Fitting a minibinder to a Dehalococcoidia endonuclease domain

A surface that mixes oily side chains with charged ones poses a chemical problem. Covering the oily parts releases water favorably, but any polar group buried along the way needs a new partner. A 77-residue minibinder faced such a site on an endonuclease domain-containing protein from a Dehalococcoidia bacterium. Every structure and binding outcome here came from a model, and none was measured.

Target sequence: MLMYNNSLKEFAKELRRRMTDAEIRLWARLRLHRLKGYRFQRQRIIGNYIVDFYCPSAKLVIELDGGQHYSEEKQSADSRRDDYLKGKGLSVLRFSDTDALTNTDAVVEEILRRVEQNPL

Starting binder: QKYYSFKNKFFNALVKDLKKAAKKGDKQAKADLKTVLKILKANGLKYDDKADANATVRVSDKDRKELRRIVQDLLAQ

Folding the sequences together gives this model.
């Protein structure tokens, strides 16, 4: 058994090679300045994290989570990532995959509300 | 349902890192280790750092997304 750090970095790349269905659905609404001209990026690298979506002008990170029955341990992991991002001056808005897939308009409306609270 | 295939060598490395973090008291790593071991078991595999490096681990889209978070958290450490 040899290098695990290289293997882990390669695995991270392979895991992100394709969008999930929830990511595809939300990206279709955010790409190409479709949300009132705001620019969004996907899979943006911020420090040691890669975030699902990012709006630079609003300093807003958007994360899609799978499932609603996370354990308290998994909620602590989200808090650690959120604290890191907040320490960089970024806001984090998190939605479930289910909401992104089945309640897309409400998700988009909440995103718009948050980006408009940080006007250009 | 969509499935994605990965080499088991990635899971062997991931399990090793999660075990190390869990031994240091990282409760998140302990829960994530259970998740990863369940994925291996669903593929007829168990953690073995010698054999099965080239075996294929099939993961659902939901599990792939969870694995993305698990791996990113470890790399951010």
């Amino acid at each position: 058994m040899l290098m695990y750090n290289n293997s882990l970095k390669e695995f991270a790349k392979e895991l992100r090679r394709r969008m999930t269905d929830a990511e595809i659905r939300l990206w279709a609404r955010l790409r190409l300045h479709r949300l009132k001209g705001y620019r969004f990026q996907r899979q943006r690298i911020i420090g040691n994290y890669i975030v699902d979506f990012y709006c630079p002008s609003a300093k807003l990170v958007i994360e899609l989570d799978g499932g609603q029955h996370y354990s308290e341990e998994k909620q602590s992991a989200d808090s650690r990532r959120d604290d890191y991002l907040k320490g960089k001056g970024l806001s984090v808005l998190r939605f479930s995959d289910t909401d992104a897939l089945t309640n897309t308009d409400a998700v988009v409306e909440e995103i718009l509300r948050r980006v408009e609270q940080n006007p250009l | 349902q969509k499935y994605y295939s990965f080499k088991n060598k990635f899971f062997n490395a991931l399990v090793k890192d999660l075990k190390k973090a869990a031994k240091k008291g990282d409760k998140q790593a302990k829960a994530d280790l259970k998740t990863v071991l369940k994925i291996l078991k669903a593929n007829g595999l168990k953690y073995d750092d010698k054999a099965d490096a080239n075996a294929t681990v099939r993961v659902s889209d939901k599990d792939r997304k969870e694995l993305r978070r698990i791996v990113q958290d470890l790399l951010a450490q």

Each trial made one or two replacements in the parent, meaning the best binder so far, and was compared with it.

1. With K65E, the binder was predicted to hold the target far more loosely. In the parent, Lys65 of binder helix 3 lay against the target's Leu64 and hydrogen-bonded to its backbone. The variant had no reliable modelled placement. Glutamate is shorter and cannot donate that bond, and its charge may have been unwelcome near the target's Asp65.

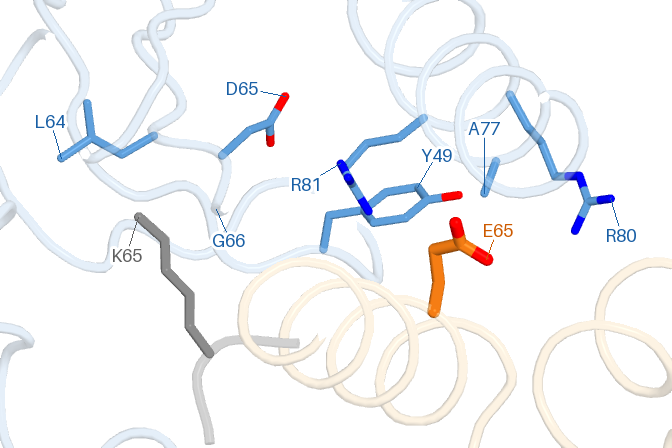
K65E laid onto the parent's pose near target Leu64, Asp65 and Gly66, with the old side chain gray, the new one orange and target residues blue. Only one of the repeated predictions is pictured each time, with dashes for its possible hydrogen bonds; only those that persist from model to model count as bonds in the text.

2. F10W was a predicted impairment. Phe10, in binder helix 1, had rested against the target's Glu10 and Phe11, whereas the tryptophan variant could not be positioned with any certainty. The larger ring may have been awkward to accommodate, though no contact showed this.

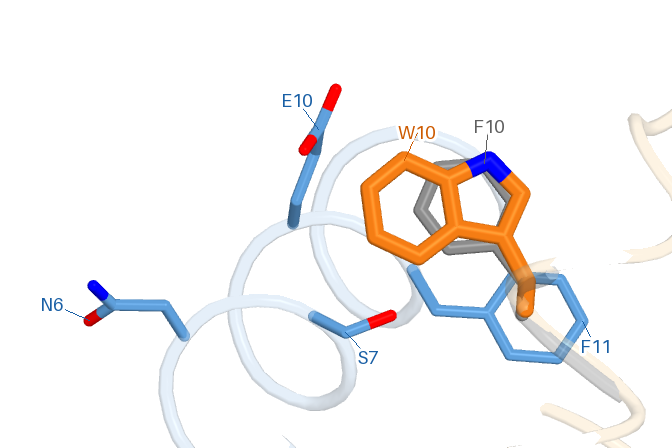
F10W laid onto the parent's pose beside target Glu10 and Phe11.

3. F10W together with K16M left predicted binding about unchanged. Trp10 met the target's Phe11 and Glu14, and Met16, also in helix 1, kept the lysine's contact with target Tyr4. Binder Gln28 gained a hydrogen bond to target Arg80. Since tryptophan alone had hurt, methionine apparently offset it, but the pair was not kept.

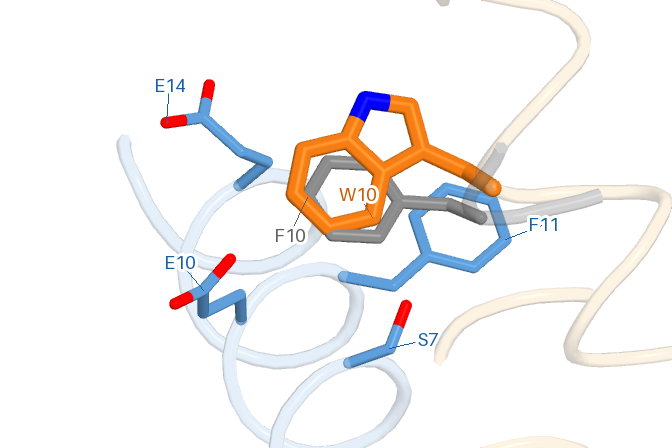
F10W, from the paired replacement, with target Glu10, Phe11 and Glu14.

4. Once F10L was made, the binder was expected to grip more loosely than the parent. No dependable complex emerged to show what succeeded the phenylalanine's contacts with target Glu10 and Phe11. A smaller hydrophobic side chain had thus also fallen short, suggesting that bulk alone was not the difficulty.

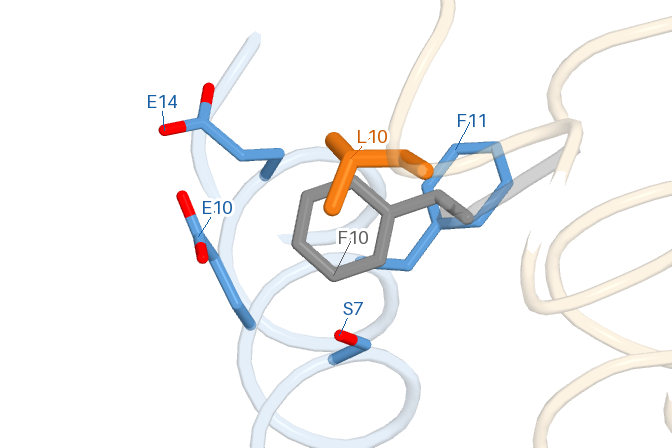
F10L beside target Glu10, Phe11 and Glu14.

5. Under F10D, computed binding improved, and this variant became the parent. Asp10 still touched the target's Phe11 but no longer its Glu10. Elsewhere, binder Asp61 gained a hydrogen bond to the backbone of target Asp21, while binder Arg69 came near the like charges of target Arg81 and Arg94. Position 10 evidently needed no ring, but these mixed changes did not explain why an acid was favored.

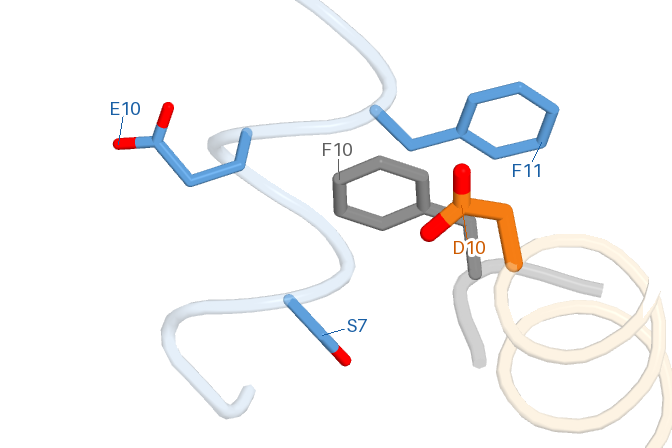
F10D with target Ser7, Glu10 and Phe11.

6. For this binder, L74Q hindered predicted binding. Leu74 in helix 3 had nestled against the target's Leu8, which glutamine only grazed, and binder Asp73 lost its contact with target Tyr49. A polar amide is a poor partner for a leucine, so the likely cost was lost hydrophobic contact.

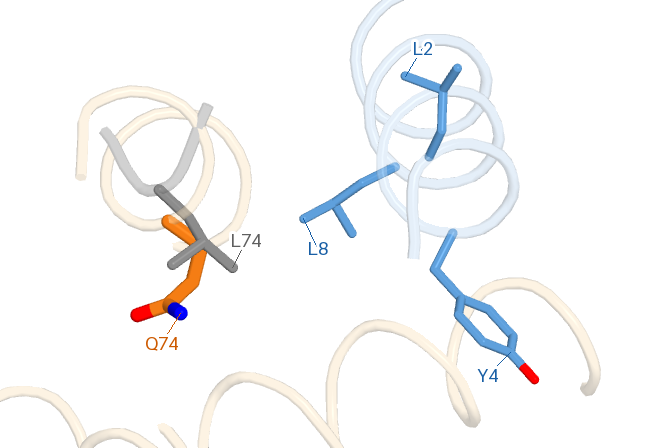
L74Q near target Leu2, Tyr4 and Leu8.

7. Q72E was modelled as binding much more loosely. Gln72 in helix 3 had sat against the target's Ile50, and the variant found no convincing arrangement on the target. The two side chains are nearly the same shape, which pointed to chemistry: glutamate cannot donate hydrogen bonds, and its charge is costly to remove from water beside an isoleucine.

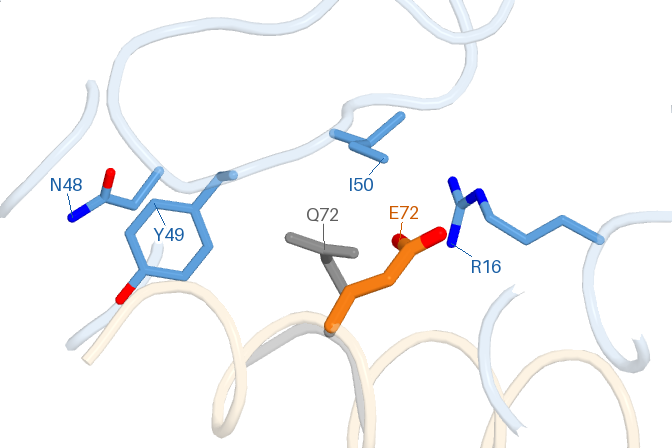
Q72E laid onto the parent's pose among target Arg16, Asn48, Tyr49 and Ile50.

8. D17F amounted to a large predicted impairment. Asp17 in binder helix 1 had only brushed the target's Leu8. Phenylalanine might seem a natural partner for leucine, yet the resulting complex was too uncertain to interpret. The ring may have crowded this edge or disturbed the binder itself.

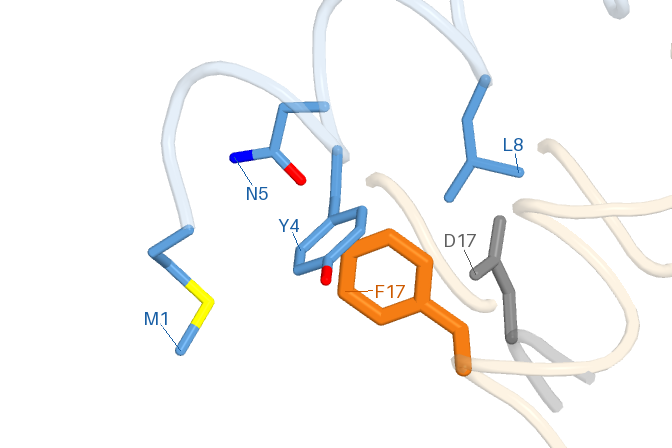
D17F near target Tyr4, Asn5 and Leu8.

9. F6L helped binding in the prediction and was carried forward. Phe6, on binder strand 1, had touched the target's Phe11, Glu14 and Leu15; leucine kept only the two hydrophobic partners. Binder Arg68 gained hydrogen bonds to the backbone of target Leu15 and Arg18, although salt bridges from binder Arg68 to target Asp52 and from binder Asp73 to target Arg81 disappeared. The smaller side chain perhaps let the binder settle more snugly.

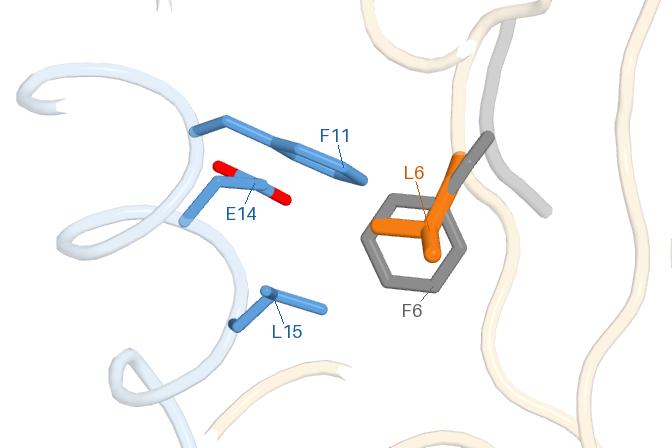
F6L against target Phe11, Glu14 and Leu15.

10. With S5Y in place, the expected grip was far weaker than the parent's. Ser5 on strand 1 had made only a glancing contact with the target's Glu14, and the tyrosine variant could not be reliably placed. So slight a contact did not account for the loss; the bulky ring may instead have upset the binder's strand.

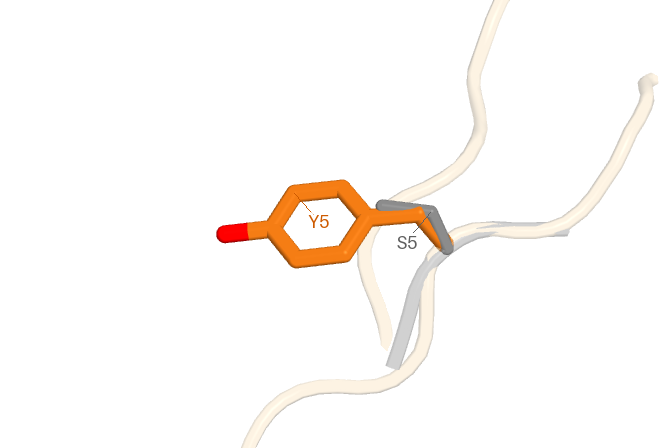
S5Y laid onto the parent's pose, with no target residue close enough to be drawn.

11. Computed binding deteriorated sharply with R68N. Arg68 in helix 3 had lain along the target's Leu15 and Arg16, hydrogen-bonded to the backbone of target Leu15 and Arg18, and formed a salt bridge with target Glu23. The variant gave no trustworthy complex. Asparagine, short and neutral, presumably could not stand in for a side chain that supplied reach, charge and several hydrogen-bond donors at once.

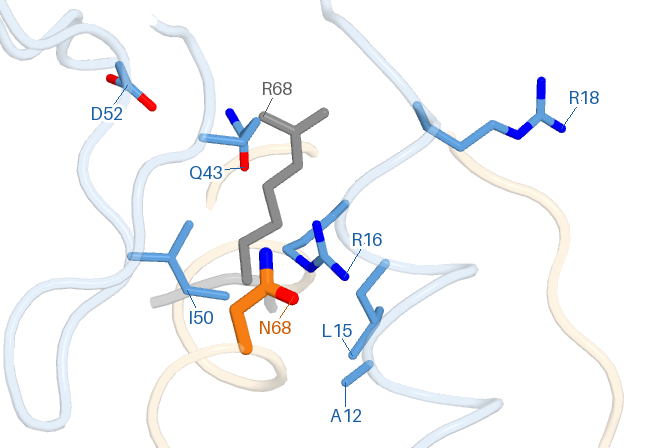
R68N among target Leu15, Arg16, Arg18, Gln43 and Asp52.

12. D17E and D26N together were roughly neutral for predicted binding and were not retained. Glu17 made fuller contact with the target's Leu8 than aspartate had, while binder loop position 26 had no lasting partner before or after. Binder Arg64 gained contact with target Leu15, but binder Lys65 stopped resting on target Leu64 and binder Arg69 lost a salt bridge to target Asp78. Gains and losses may have cancelled.

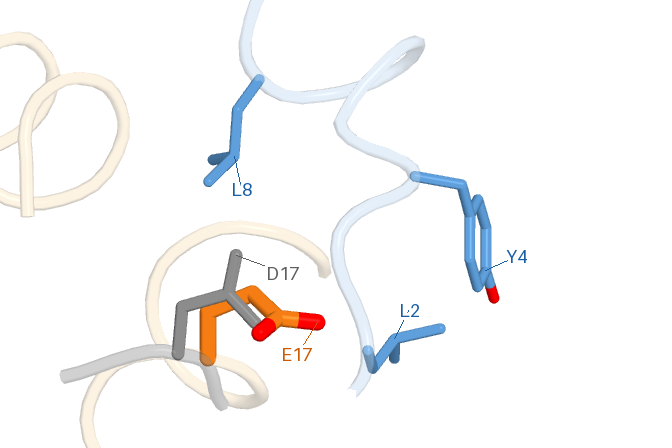
D17E, from the paired replacement, beside target Leu2, Tyr4 and Leu8.

13. The Q72H variant was predicted to bind far more loosely. In this parent, Gln72 touched its target neighbors only lightly, whereas histidine pressed against target Ile45, Tyr49 and Ile50 and hydrogen-bonded to the backbone of target Asn48. However, binder Arg68 lost both backbone hydrogen bonds, and binder Lys65 lost its close fit to target Leu64. The ring probably gained its local contacts by shifting helix 3 away from more valuable ones.

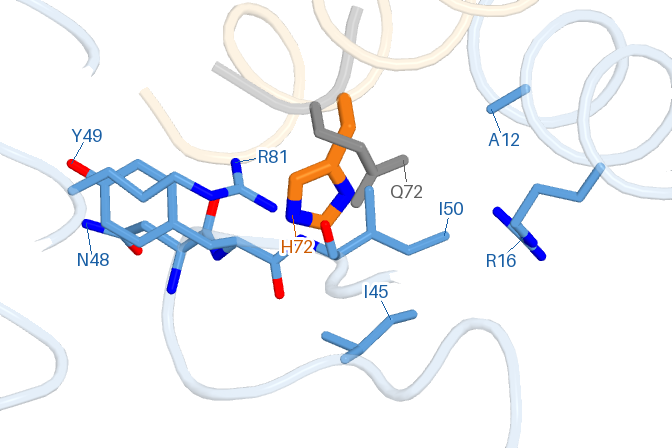
Q72H among target Ile45, Asn48, Tyr49 and Ile50.

14. K2R with Y4H brought a predicted improvement, and both entered the parent. Arg2, in a binder loop, preserved the lysine's salt bridge to the target's Asp21 and also lay against that residue. His4 on strand 1 kept the tyrosine's contact with target Arg18 and its hydrogen bond to the side chain of target Glu14, but not the one to its backbone. Binder Arg64 gained contact with target Leu15, while binder Gln28 and Arg69 lost polar interactions. Neither replacement was tested alone, so neither could claim the credit.

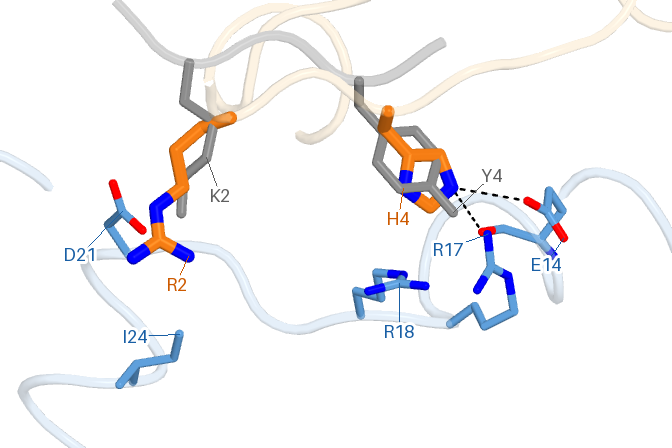
K2R and Y4H with target Glu14, Arg18, Asp21 and Ile24.

15. R64L helped modelled binding and was kept. Arg64 in helix 3 had touched the target's Leu15 and hydrogen-bonded to the backbone of target Leu15, Arg18 and Met19. Leucine gave up those bonds and fitted against target Leu15 and Arg18. Binder Ser5 gained a backbone hydrogen bond to target Arg18, which binder Leu6 now touched too, and binder Arg68 exchanged the nearby positive charge of target Arg16 for that of Arg42. Removing a charge beside target Arg18 plausibly let that arginine lie closer to the binder's strand.

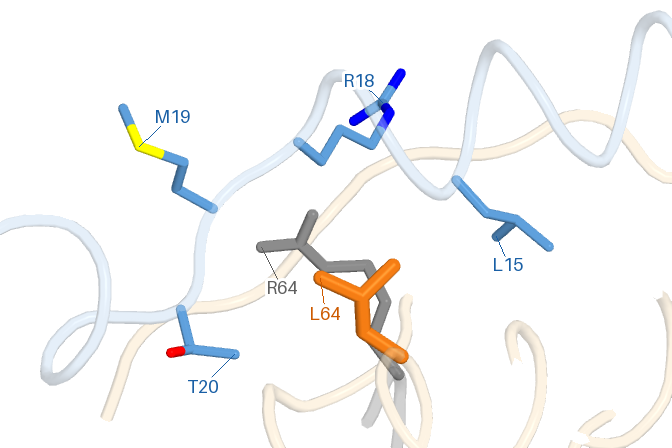
R64L with target Leu15, Arg18, Met19 and Thr20.

16. After R2F, the binder was expected to grip about as tightly as the parent, which stayed in place. Arg2 had contacted the target's Asp21 and Ile24 and formed a salt bridge with the former; phenylalanine found no stable partner. That bridge seemed dispensable, perhaps because exposed ion pairs compete with water.

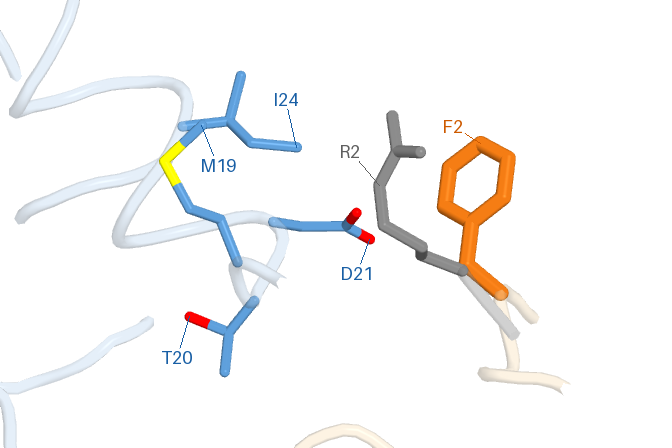
R2F near target Thr20, Asp21 and Ile24.

17. With D10I and L67V, computed binding fell below the parent's. Ile10 still touched the target's Phe11, and Val67 in helix 3 still touched target Leu15. Binder Lys9 and Ala13 gained contact with target Phe11, but binder Leu6 and Phe11 lost it, and binder Leu64 left target Leu15. The hydrophobic center seemed to have rearranged unfavorably, though either replacement could have been responsible.

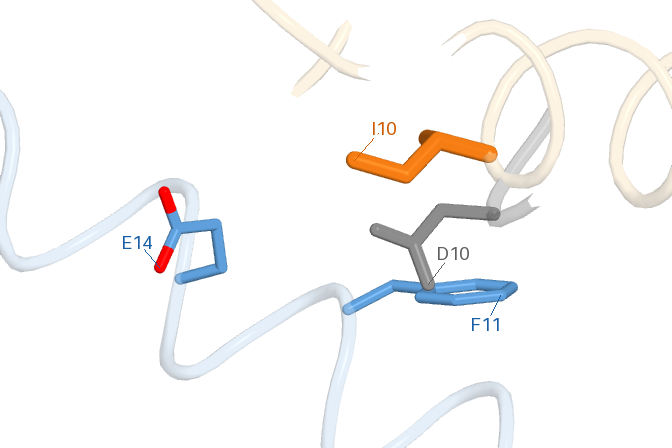
D10I, from the paired replacement, beside target Phe11 and Glu14.

The best design was the one from trial 15, carrying K2R, Y4H, F6L, F10D and R64L. It was predicted to bind far better than the start, with a confidently modelled interface.

Final binder: QRYHSLKNKDFNALVKDLKKAAKKGDKQAKADLKTVLKILKANGLKYDDKADANATVRVSDKDLKELRRIVQDLLAQ

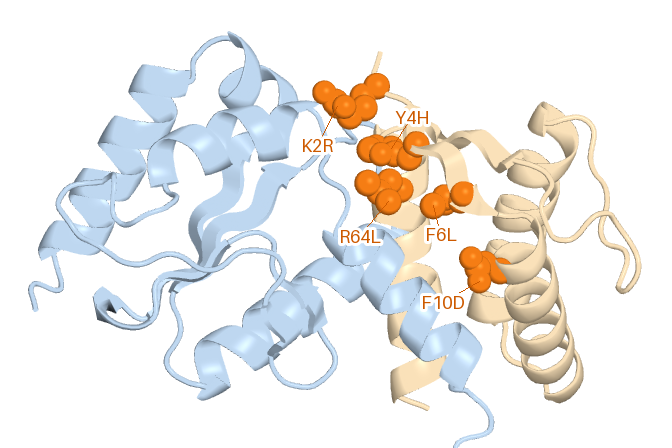
The whole final complex, with the target pale blue, the binder pale orange and the side chains that differ from the start as orange spheres.

The predictions favored hydrophobic cover for the target helix bearing Leu8, Phe11, Ala12 and Leu15. Binder Leu6, Phe11, Leu64, Leu67, Val71, Leu74 and Leu75 supplied it, although positions 11, 71 and 75 were never varied. Leucine was preferred to phenylalanine at 6, to arginine at 64 and to glutamine at 74.

Around that patch, the predictions favored long, positive side chains at binder position 68, reaching target Glu23 and the backbone of Leu15 and Arg18, and at 65, reaching the backbone of target Leu64 and, in the final design, Asp97. They also favored neutral glutamine at binder position 72, aspartate at 10 and a small serine at 5, while position 2 was tolerant. The choices to avoid, on this computed evidence, were an acid at 65 or 72, a short neutral residue at 68, and new rings at 5, 17 or 72, even where a ring promised more contact.